The binding site on this actinomycete muconolactone delta-isomerase poses a mixed chemical problem. It is mostly one helix, where aspartates and arginines surround a small patch of alanines, with another arginine on a nearby loop. A binder has to accommodate both charges and a nonpolar surface within a short distance.

The binder here is an antibody Fv. All structures and binding outcomes below are computational estimates, and none has been measured.

Target sequence: MEFLVTMTTHVPDGTPPDTVDDVRAREAAHSRELAEQGHLLRLWRPPLQPGEWRTLGLFAATDAEELERVLASMPLRIWRIDEVTPLSPHPNDPAGHSK

Starting Fv: VH: QVQLVQSGAEVKKPGASVKVSCKASGYTFTLFPMNWMRQAPGQGLEWMGWISQFKDATTYADKFQGRVTFTLDTSISTAYMELSRLRSDDTAVYYCAREAPSDIEIPYLRIWGQGTLVTVSS VL: DVVMTQSPLSLPVTLGQPASISCRSSQSLVNDYGDTGLHWYLQKPGQSPQLLIYEASSRYSGVPDRFSGSGSGTDFTLKISRVEAEDVGVYYCMQSLDGRFTFGQGTKLEIK

Predicted structure:
Amino acid sequence: MEFLVTMTTHVPDGTPPDTVDDVRAREAAHSRELAEQGHLLRLWRPPLQPGEWRTLGLFAATDAEELERVLASMPLRIWRIDEVTPLSPHPNDPAGHSK
Amino acid sequence: QVQLVQSGAEVKKPGASVKVSCKASGYTFTLFPMNWMRQAPGQGLEWMGWISQFKDATTYADKFQGRVTFTLDTSISTAYMELSRLRSDDTAVYYCAREAPSDIEIPYLRIWGQGTLVTVSS
Amino acid sequence: DVVMTQSPLSLPVTLGQPASISCRSSQSLVNDYGDTGLHWYLQKPGQSPQLLIYEASSRYSGVPDRFSGSGSGTDFTLKISRVEAEDVGVYYCMQSLDGRFTFGQGTKLEIK
């Protein structure tokens, strides 16, 4: 089952730059692990205003409970609000399926 | 605290090689690219390239291609720069600097080592 | 290859007066998202370079507000509203677009 997740990050004021760097680096490493496991399929940058930090992700999980465990495992989750849109296959999807 | 500490000054003869070390502390060493720069006496800064275990990639500036080698020893959080076939115009202070996290589109160099003077003289 | 050109190369300034340093690139430093790959560093005498301004105009943490950066595309300026004795050193612009880094020649700021 696939999910579109809008991940909006707000770092608390006064957070040391070294702490932000650490969390960002661990997030990138963890995202690679999730991709290897088949949970993270795509990431995109939406249009952003100055100071905004938002990422769109296409995730795969068996259900919403597994997806929540995947999202909670990500280092940035401590500063992030995730909006989840569950997806179903569309009959006109160009990627399609075999008959 | 995030810190880069480089090896001590070196004096070399033309034609020799030098290997400068840069020991990192206070952060996860393998997750950030390491950059190398140099600065000849009275001259400006010159970028030599970078190495990243996370990106599994190394880039050398064209001027140094074929003479410079970057390596990492992750067990001791240390980066190395080796420059071969030294000439007198390789006399410079050599710097390591840690690059921004990989998800930053426009990287900058925030953390610098203290520099290592390499003098090449006959 | 991106060429970065600074002007002036030597900048004697009276204490308390403003200073301005120009940096020009041979090609645009703006990426597809509108971010600018131009940064400013200060190297004080006997020290390693330190970051002052990133992405053309953003002051790095702890940098006094008398420092400001501006510019877009190929033309960039670093301004110091009132020069203090601690501002002495060599100023470098650096481009970092496309994973390659290029420094300007440096501008030596001195108190006259």

Numbering is sequential along each chain, not an antibody scheme. Each variant is built on the best design so far, called the template.

## Variant 1

What heavy-chain Ile106Val does to predicted binding, relative to the starting Fv, is improve it. Neither side chain at this CDR-H3 position makes steady contact with the target, so the contacts don't explain the gain. Valine goes into the template.

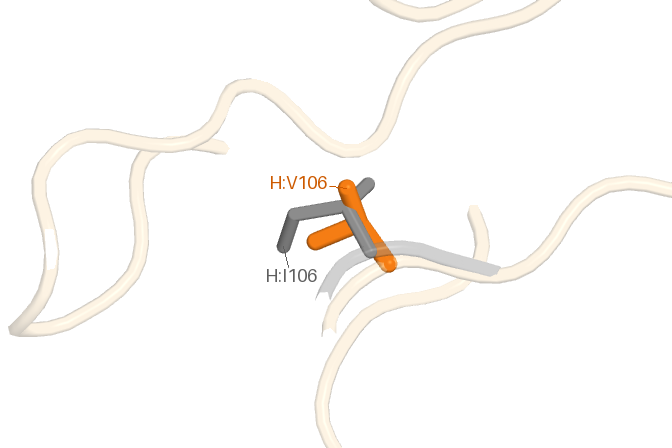
Heavy-chain Ile106Val, with the old side chain gray and the new one orange; target residues, blue in close-ups, are too distant to appear here. Here and below, any dashes link polar atoms that lie close in one sampled model; the discussion ignores those that don't recur across predictions.

## Variant 2

As long as heavy-chain Pro101Ser/Ile104Ala is included, the Fv is predicted to fall far behind the template. In CDR-H3, Pro101 rests against target Asp21 and Arg24, and Ile104 also lies against Arg24. Serine only grazes that arginine and alanine loses contact, which suggests the pair removes too much nonpolar surface around it.

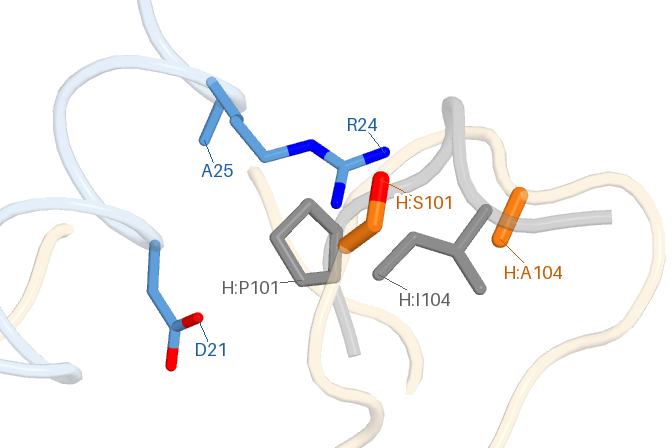
Heavy-chain Pro101Ser/Ile104Ala beside target Asp21, Arg24 and Ala25.

## Variant 3

Against the template, heavy-chain Pro101Lys loses on predicted binding. Lysine keeps both of proline's target partners, adds Ala25 and makes a backbone hydrogen bond to Asp21. However, heavy-chain Ile104 leaves target Arg24, and heavy-chain Leu31 leaves target Ala29. The long side chain may gain its contacts at its neighbours' expense.

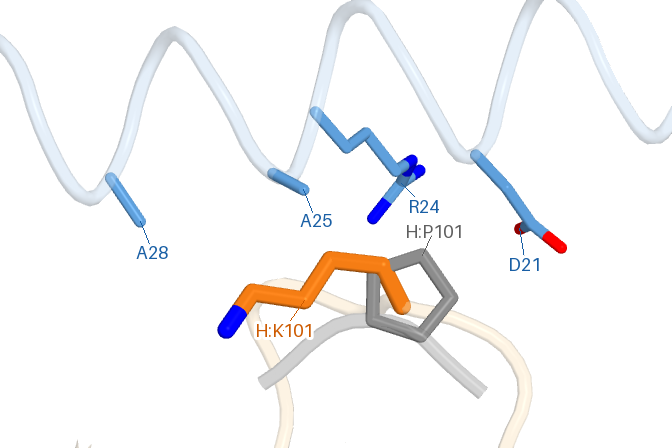
Heavy-chain Pro101Lys with target Asp21, Arg24, Ala25 and Ala28.

## Variant 4

Should the Fv carry heavy-chain Phe32Asp/Pro101Tyr, its affinity is expected to fall sharply. The template's Phe32, in CDR-H1, covers target Asp21 and Ala25. The variant cannot be placed reliably on the target, so repulsion between the two aspartates and crowding by tyrosine remain guesses.

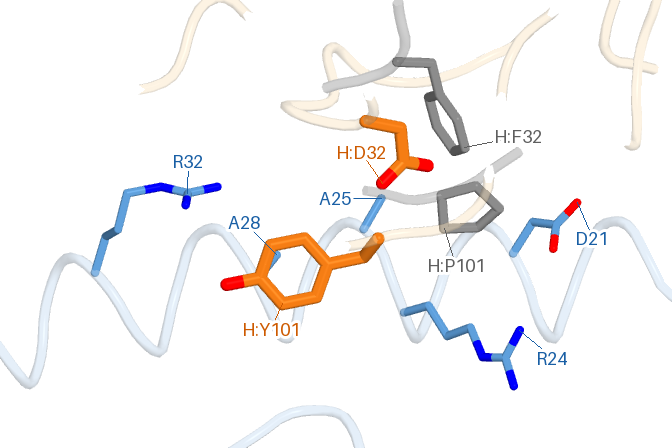
Heavy-chain Phe32Asp/Pro101Tyr near target Asp21, Arg24 and Ala25.

## Variant 5

The computed effect of heavy-chain Ser102Asp with light-chain Asp35Leu is to reduce binding. The heavy-chain change gives up only a glancing contact with target Ala28, while the CDR-L1 leucine cannot keep aspartate's salt bridge to target Arg45. Heavy-chain Glu105 picks up a bridge to that arginine, apparently without compensating. The lost charge pair is a plausible cause, though neither change is tested alone.

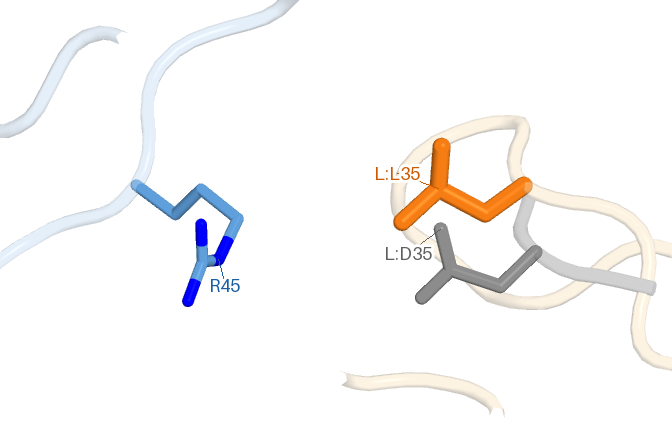
Light-chain Asp35Leu beside target Arg45.

## Variant 6

With heavy-chain Phe54Leu/Asp103Phe in place, the modelled Fv badly underperforms the template. Phe54 in CDR-H2 normally spans target Ala28, Ala29 and Arg32, with a backbone hydrogen bond to the last. Heavy-chain Asp103 forms a salt bridge with target Arg24. No dependable bound structure emerges, perhaps because a broad ring and a complementary charge disappear together.

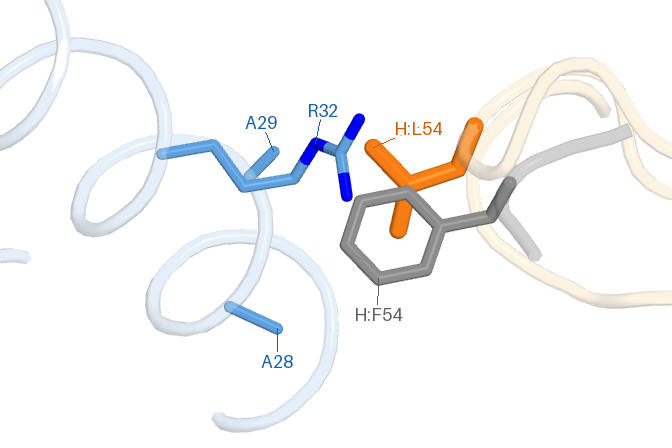
Heavy-chain Phe54Leu with target Ala28, Ala29 and Arg32.

## Variant 7

Compared with the template, heavy-chain Phe32Tyr/Pro101Tyr loses heavily on predicted binding. Tyr32 retains phenylalanine's contacts and adds hydrogen bonds to the backbone of target Asp21 and Asp22. Tyr101 keeps target Arg24 but loses Asp21, and heavy-chain Ile104 comes off Arg24. Bulk at 101 may outweigh the new bonds, but the two tyrosines cannot be judged separately.

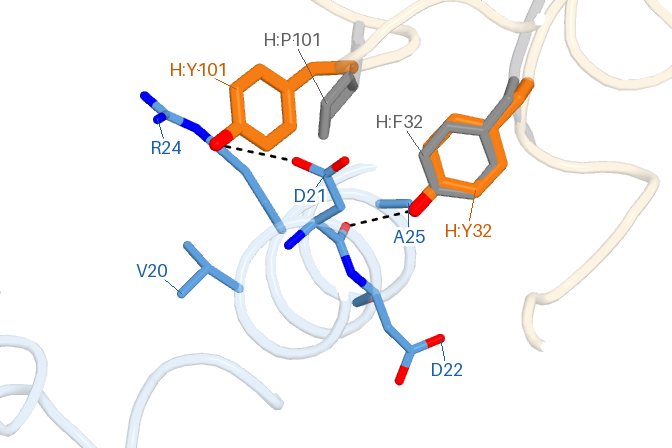
Heavy-chain Phe32Tyr/Pro101Tyr near target Asp21, Asp22, Arg24 and Ala25.

## Variant 8

If heavy-chain Pro101Lys is paired with light-chain Tyr33Gln, computed affinity drops steeply. Lysine lies against target Arg24 and Ala25 but misses Asp21, and heavy-chain Ile104 again loses Arg24. Glutamine keeps tyrosine's contact with target Arg45 and adds a hydrogen bond. The loss exceeds that of lysine alone, so an extra hydrogen bond is no guarantee of improvement.

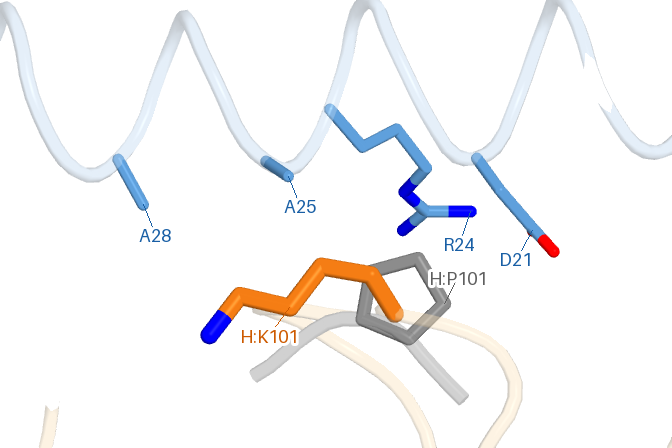
Heavy-chain Pro101Lys among target Asp21, Arg24, Ala25 and Ala28.

## Variant 9

What heavy-chain Pro101Thr/Ile104Ala does to modelled binding is weaken it. Threonine holds target Arg24 but not Asp21, while alanine leaves Arg24 and just brushes target Arg45. The penalty is smaller than for Pro101Ser/Ile104Ala, possibly because threonine's extra methyl group preserves some packing against Arg24.

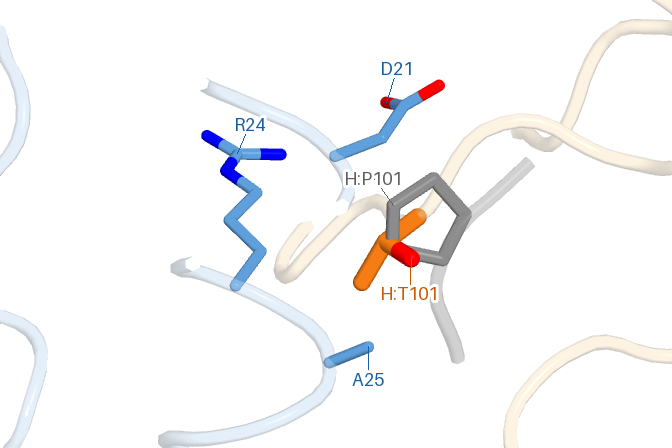
Heavy-chain Pro101Thr beside target Asp21, Arg24 and Ala25.

## Variant 10

As long as it includes heavy-chain Leu31Ile/Phe54Tyr, the Fv is expected to trail the template by a wide margin. The original residues together cover target Ala25, Ala28 and Ala29. The variant's placement is too uncertain to read contacts from. Both changes look conservative, but a close fit over alanines may leave little room for altered branching or an added hydroxyl.

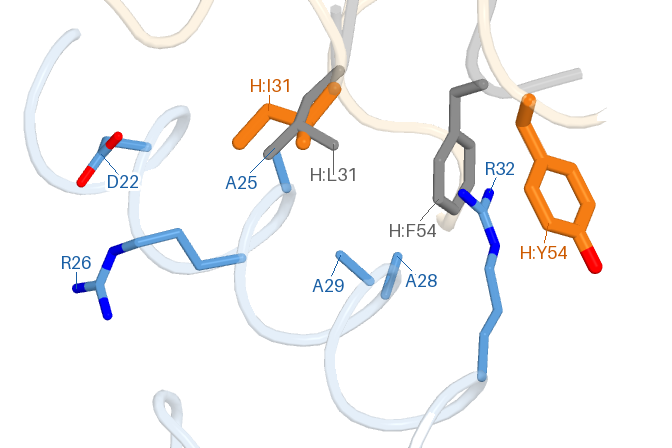
Heavy-chain Leu31Ile/Phe54Tyr with target Ala25, Ala28, Ala29 and Arg32.

## Variant 11

Against the template, light-chain Tyr33Thr roughly ties on predicted binding. The ring's packing against target Arg45 gives way to a hydrogen bond, and heavy-chain Glu105 gains a salt bridge to the same residue. An aromatic seems dispensable here, but the template stays as it is.

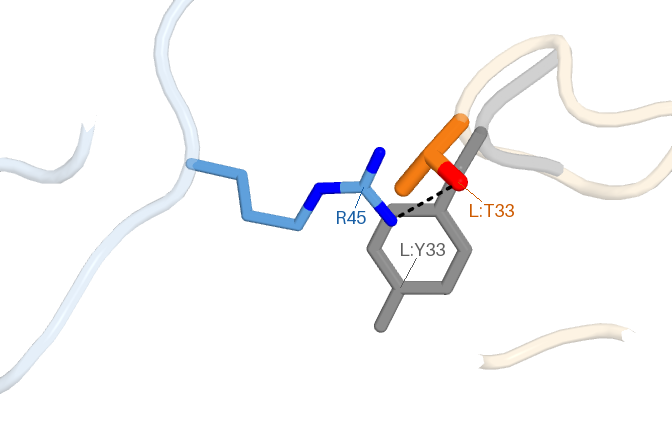
Light-chain Tyr33Thr beside target Arg45.

## Variant 12

Should the Fv carry heavy-chain Met34Ile, its computed affinity holds about steady. This CDR-H1 position has no lasting target contact with either side chain. Heavy-chain Leu31 loses target Ala29, suggesting that this single contact matters little. The change is not kept.

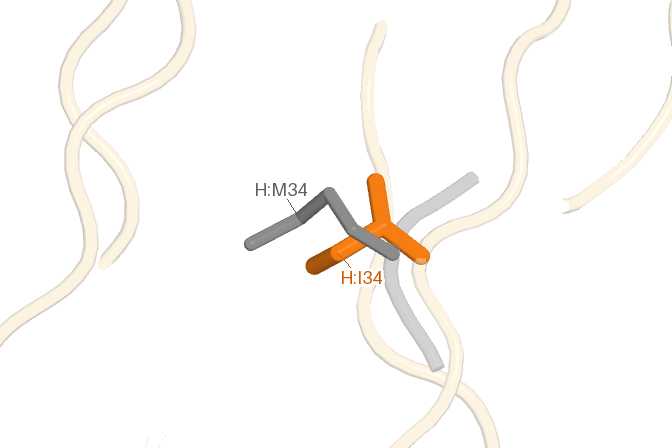
Heavy-chain Met34Ile, with no target residue close enough to draw.

## Variant 13

The predicted effect of heavy-chain Glu105Pro with light-chain Tyr60Ala is to strengthen binding. Proline, like the template's glutamate, only skims target Arg45, and the CDR-L2 alanine gives up tyrosine's contact with target Pro17. Meanwhile, heavy-chain Asp103 gains packing against its salt-bridge partner, target Arg24. Proline might stiffen CDR-H3 in a useful shape, although either change could be responsible. Both join the template.

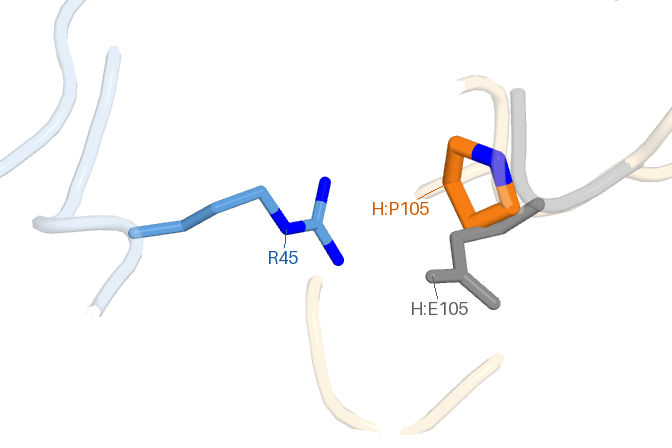
Heavy-chain Glu105Pro near target Arg45.

## Variant 14

With heavy-chain Pro101Arg/Ile104Tyr included, the Fv is predicted to bind far more weakly than the updated template. The new arginine puts positive charge beside target Arg24, and tyrosine fails to keep isoleucine's contact there. Heavy-chain Asp103 also loses both its packing and its salt bridge with Arg24. Repulsion and added bulk plausibly disrupt the whole cluster.

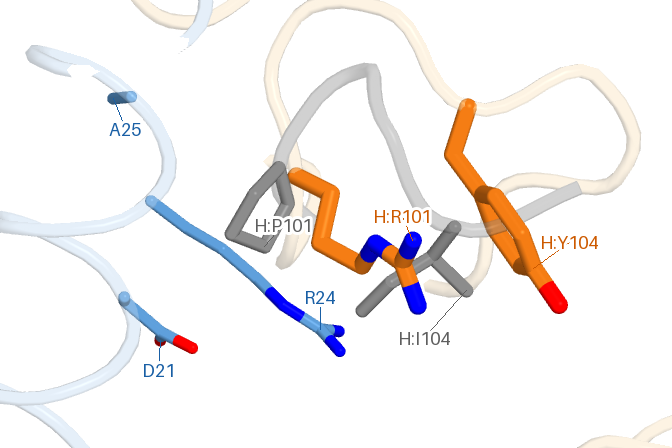
Heavy-chain Pro101Arg/Ile104Tyr with target Asp21, Arg24 and Ala25.

## Variant 15

Set against the template, heavy-chain Arg110Ser loses on computed binding. This CDR-H3 arginine forms salt bridges with target Asp18 and Asp21 and leans on Pro17. Short, neutral serine does none of that. As a single change, it gives fairly direct support for a positive charge at the helix's acidic end.

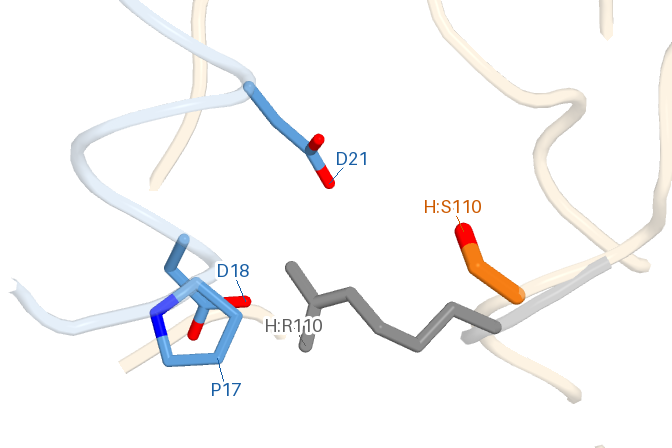
Heavy-chain Arg110Ser beside target Pro17, Asp18 and Asp21.

## Variant 16

If the Fv takes heavy-chain Phe54Met with light-chain Tyr33Asn, its affinity is expected to fall. Methionine retains only a faint touch on target Arg32, losing Ala28, Ala29 and the backbone hydrogen bond. Light-chain position 33 hardly meets target Arg45 before or after. That points tentatively to the flexible methionine being a poor substitute for a flat ring.

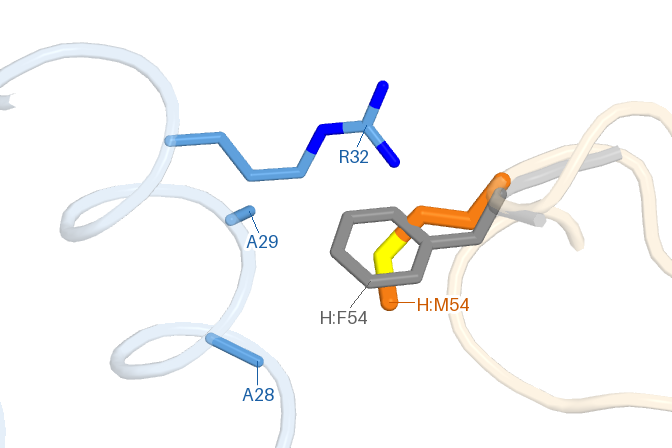
Heavy-chain Phe54Met with target Ala28, Ala29 and Arg32.

## Variant 17

What heavy-chain Pro33Ala with light-chain Asp32Lys does to predicted binding is improve it. These positions, in CDR-H1 and CDR-L1, have no stable target contact before or after, and heavy-chain Leu31 loses its contact with target Arg26. The contacts therefore leave the gain unexplained; loop shape or longer-range electrostatics could contribute. Both changes are kept.

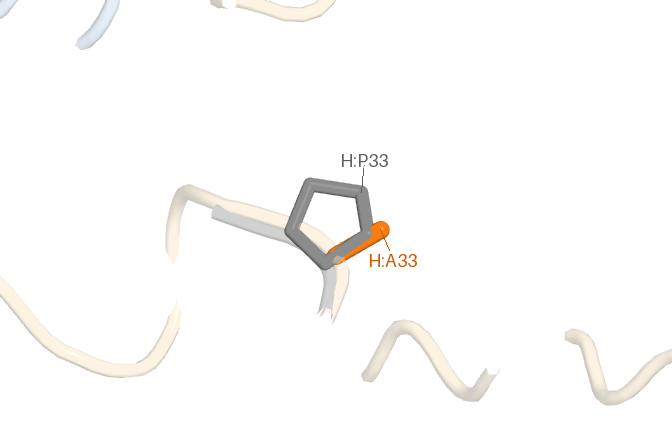
Heavy-chain Pro33Ala, with no target residue near enough to show.

## What this target wants

The best design is variant 17, predicted to bind far better than the start and with a confidently modelled interface. It carries heavy-chain Pro33Ala/Glu105Pro/Ile106Val and light-chain Asp32Lys/Tyr60Ala.

Final Fv: VH: QVQLVQSGAEVKKPGASVKVSCKASGYTFTLFAMNWMRQAPGQGLEWMGWISQFKDATTYADKFQGRVTFTLDTSISTAYMELSRLRSDDTAVYYCAREAPSDIPVPYLRIWGQGTLVTVSS VL: DVVMTQSPLSLPVTLGQPASISCRSSQSLVNKYGDTGLHWYLQKPGQSPQLLIYEASSRASGVPDRFSGSGSGTDFTLKISRVEAEDVGVYYCMQSLDGRFTFGQGTKLEIK

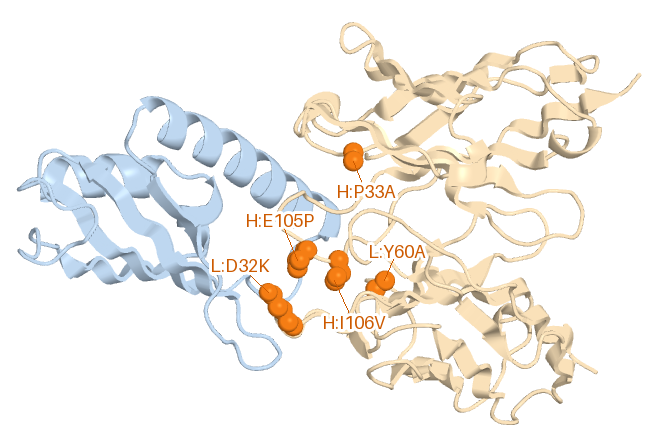
The final complex, with the target pale blue, the Fv pale orange and side chains that differ from the start as orange spheres.

The predictions favor nonpolar cover over the target's alanines, supplied by heavy-chain Leu31, Phe32 and Phe54. Around that patch they favor matched charges: heavy-chain Arg110 for target Asp18 and Asp21, heavy-chain Arg98 for target Asp21, and light-chain Asp35 for target Arg45. Target Arg24 is best served by both an acid, heavy-chain Asp103, and nonpolar packing from heavy-chain Pro101 and Ile104.

Every variant replacing heavy-chain Pro101 or Phe54 fares worse, although most carry a second change. The predictions also argue against putting positive charge beside target Arg24, removing the salt bridges above, or trading core packing for extra hydrogen bonds. They favor keeping the central contacts intact and varying loop positions at the edge of the interface or behind it.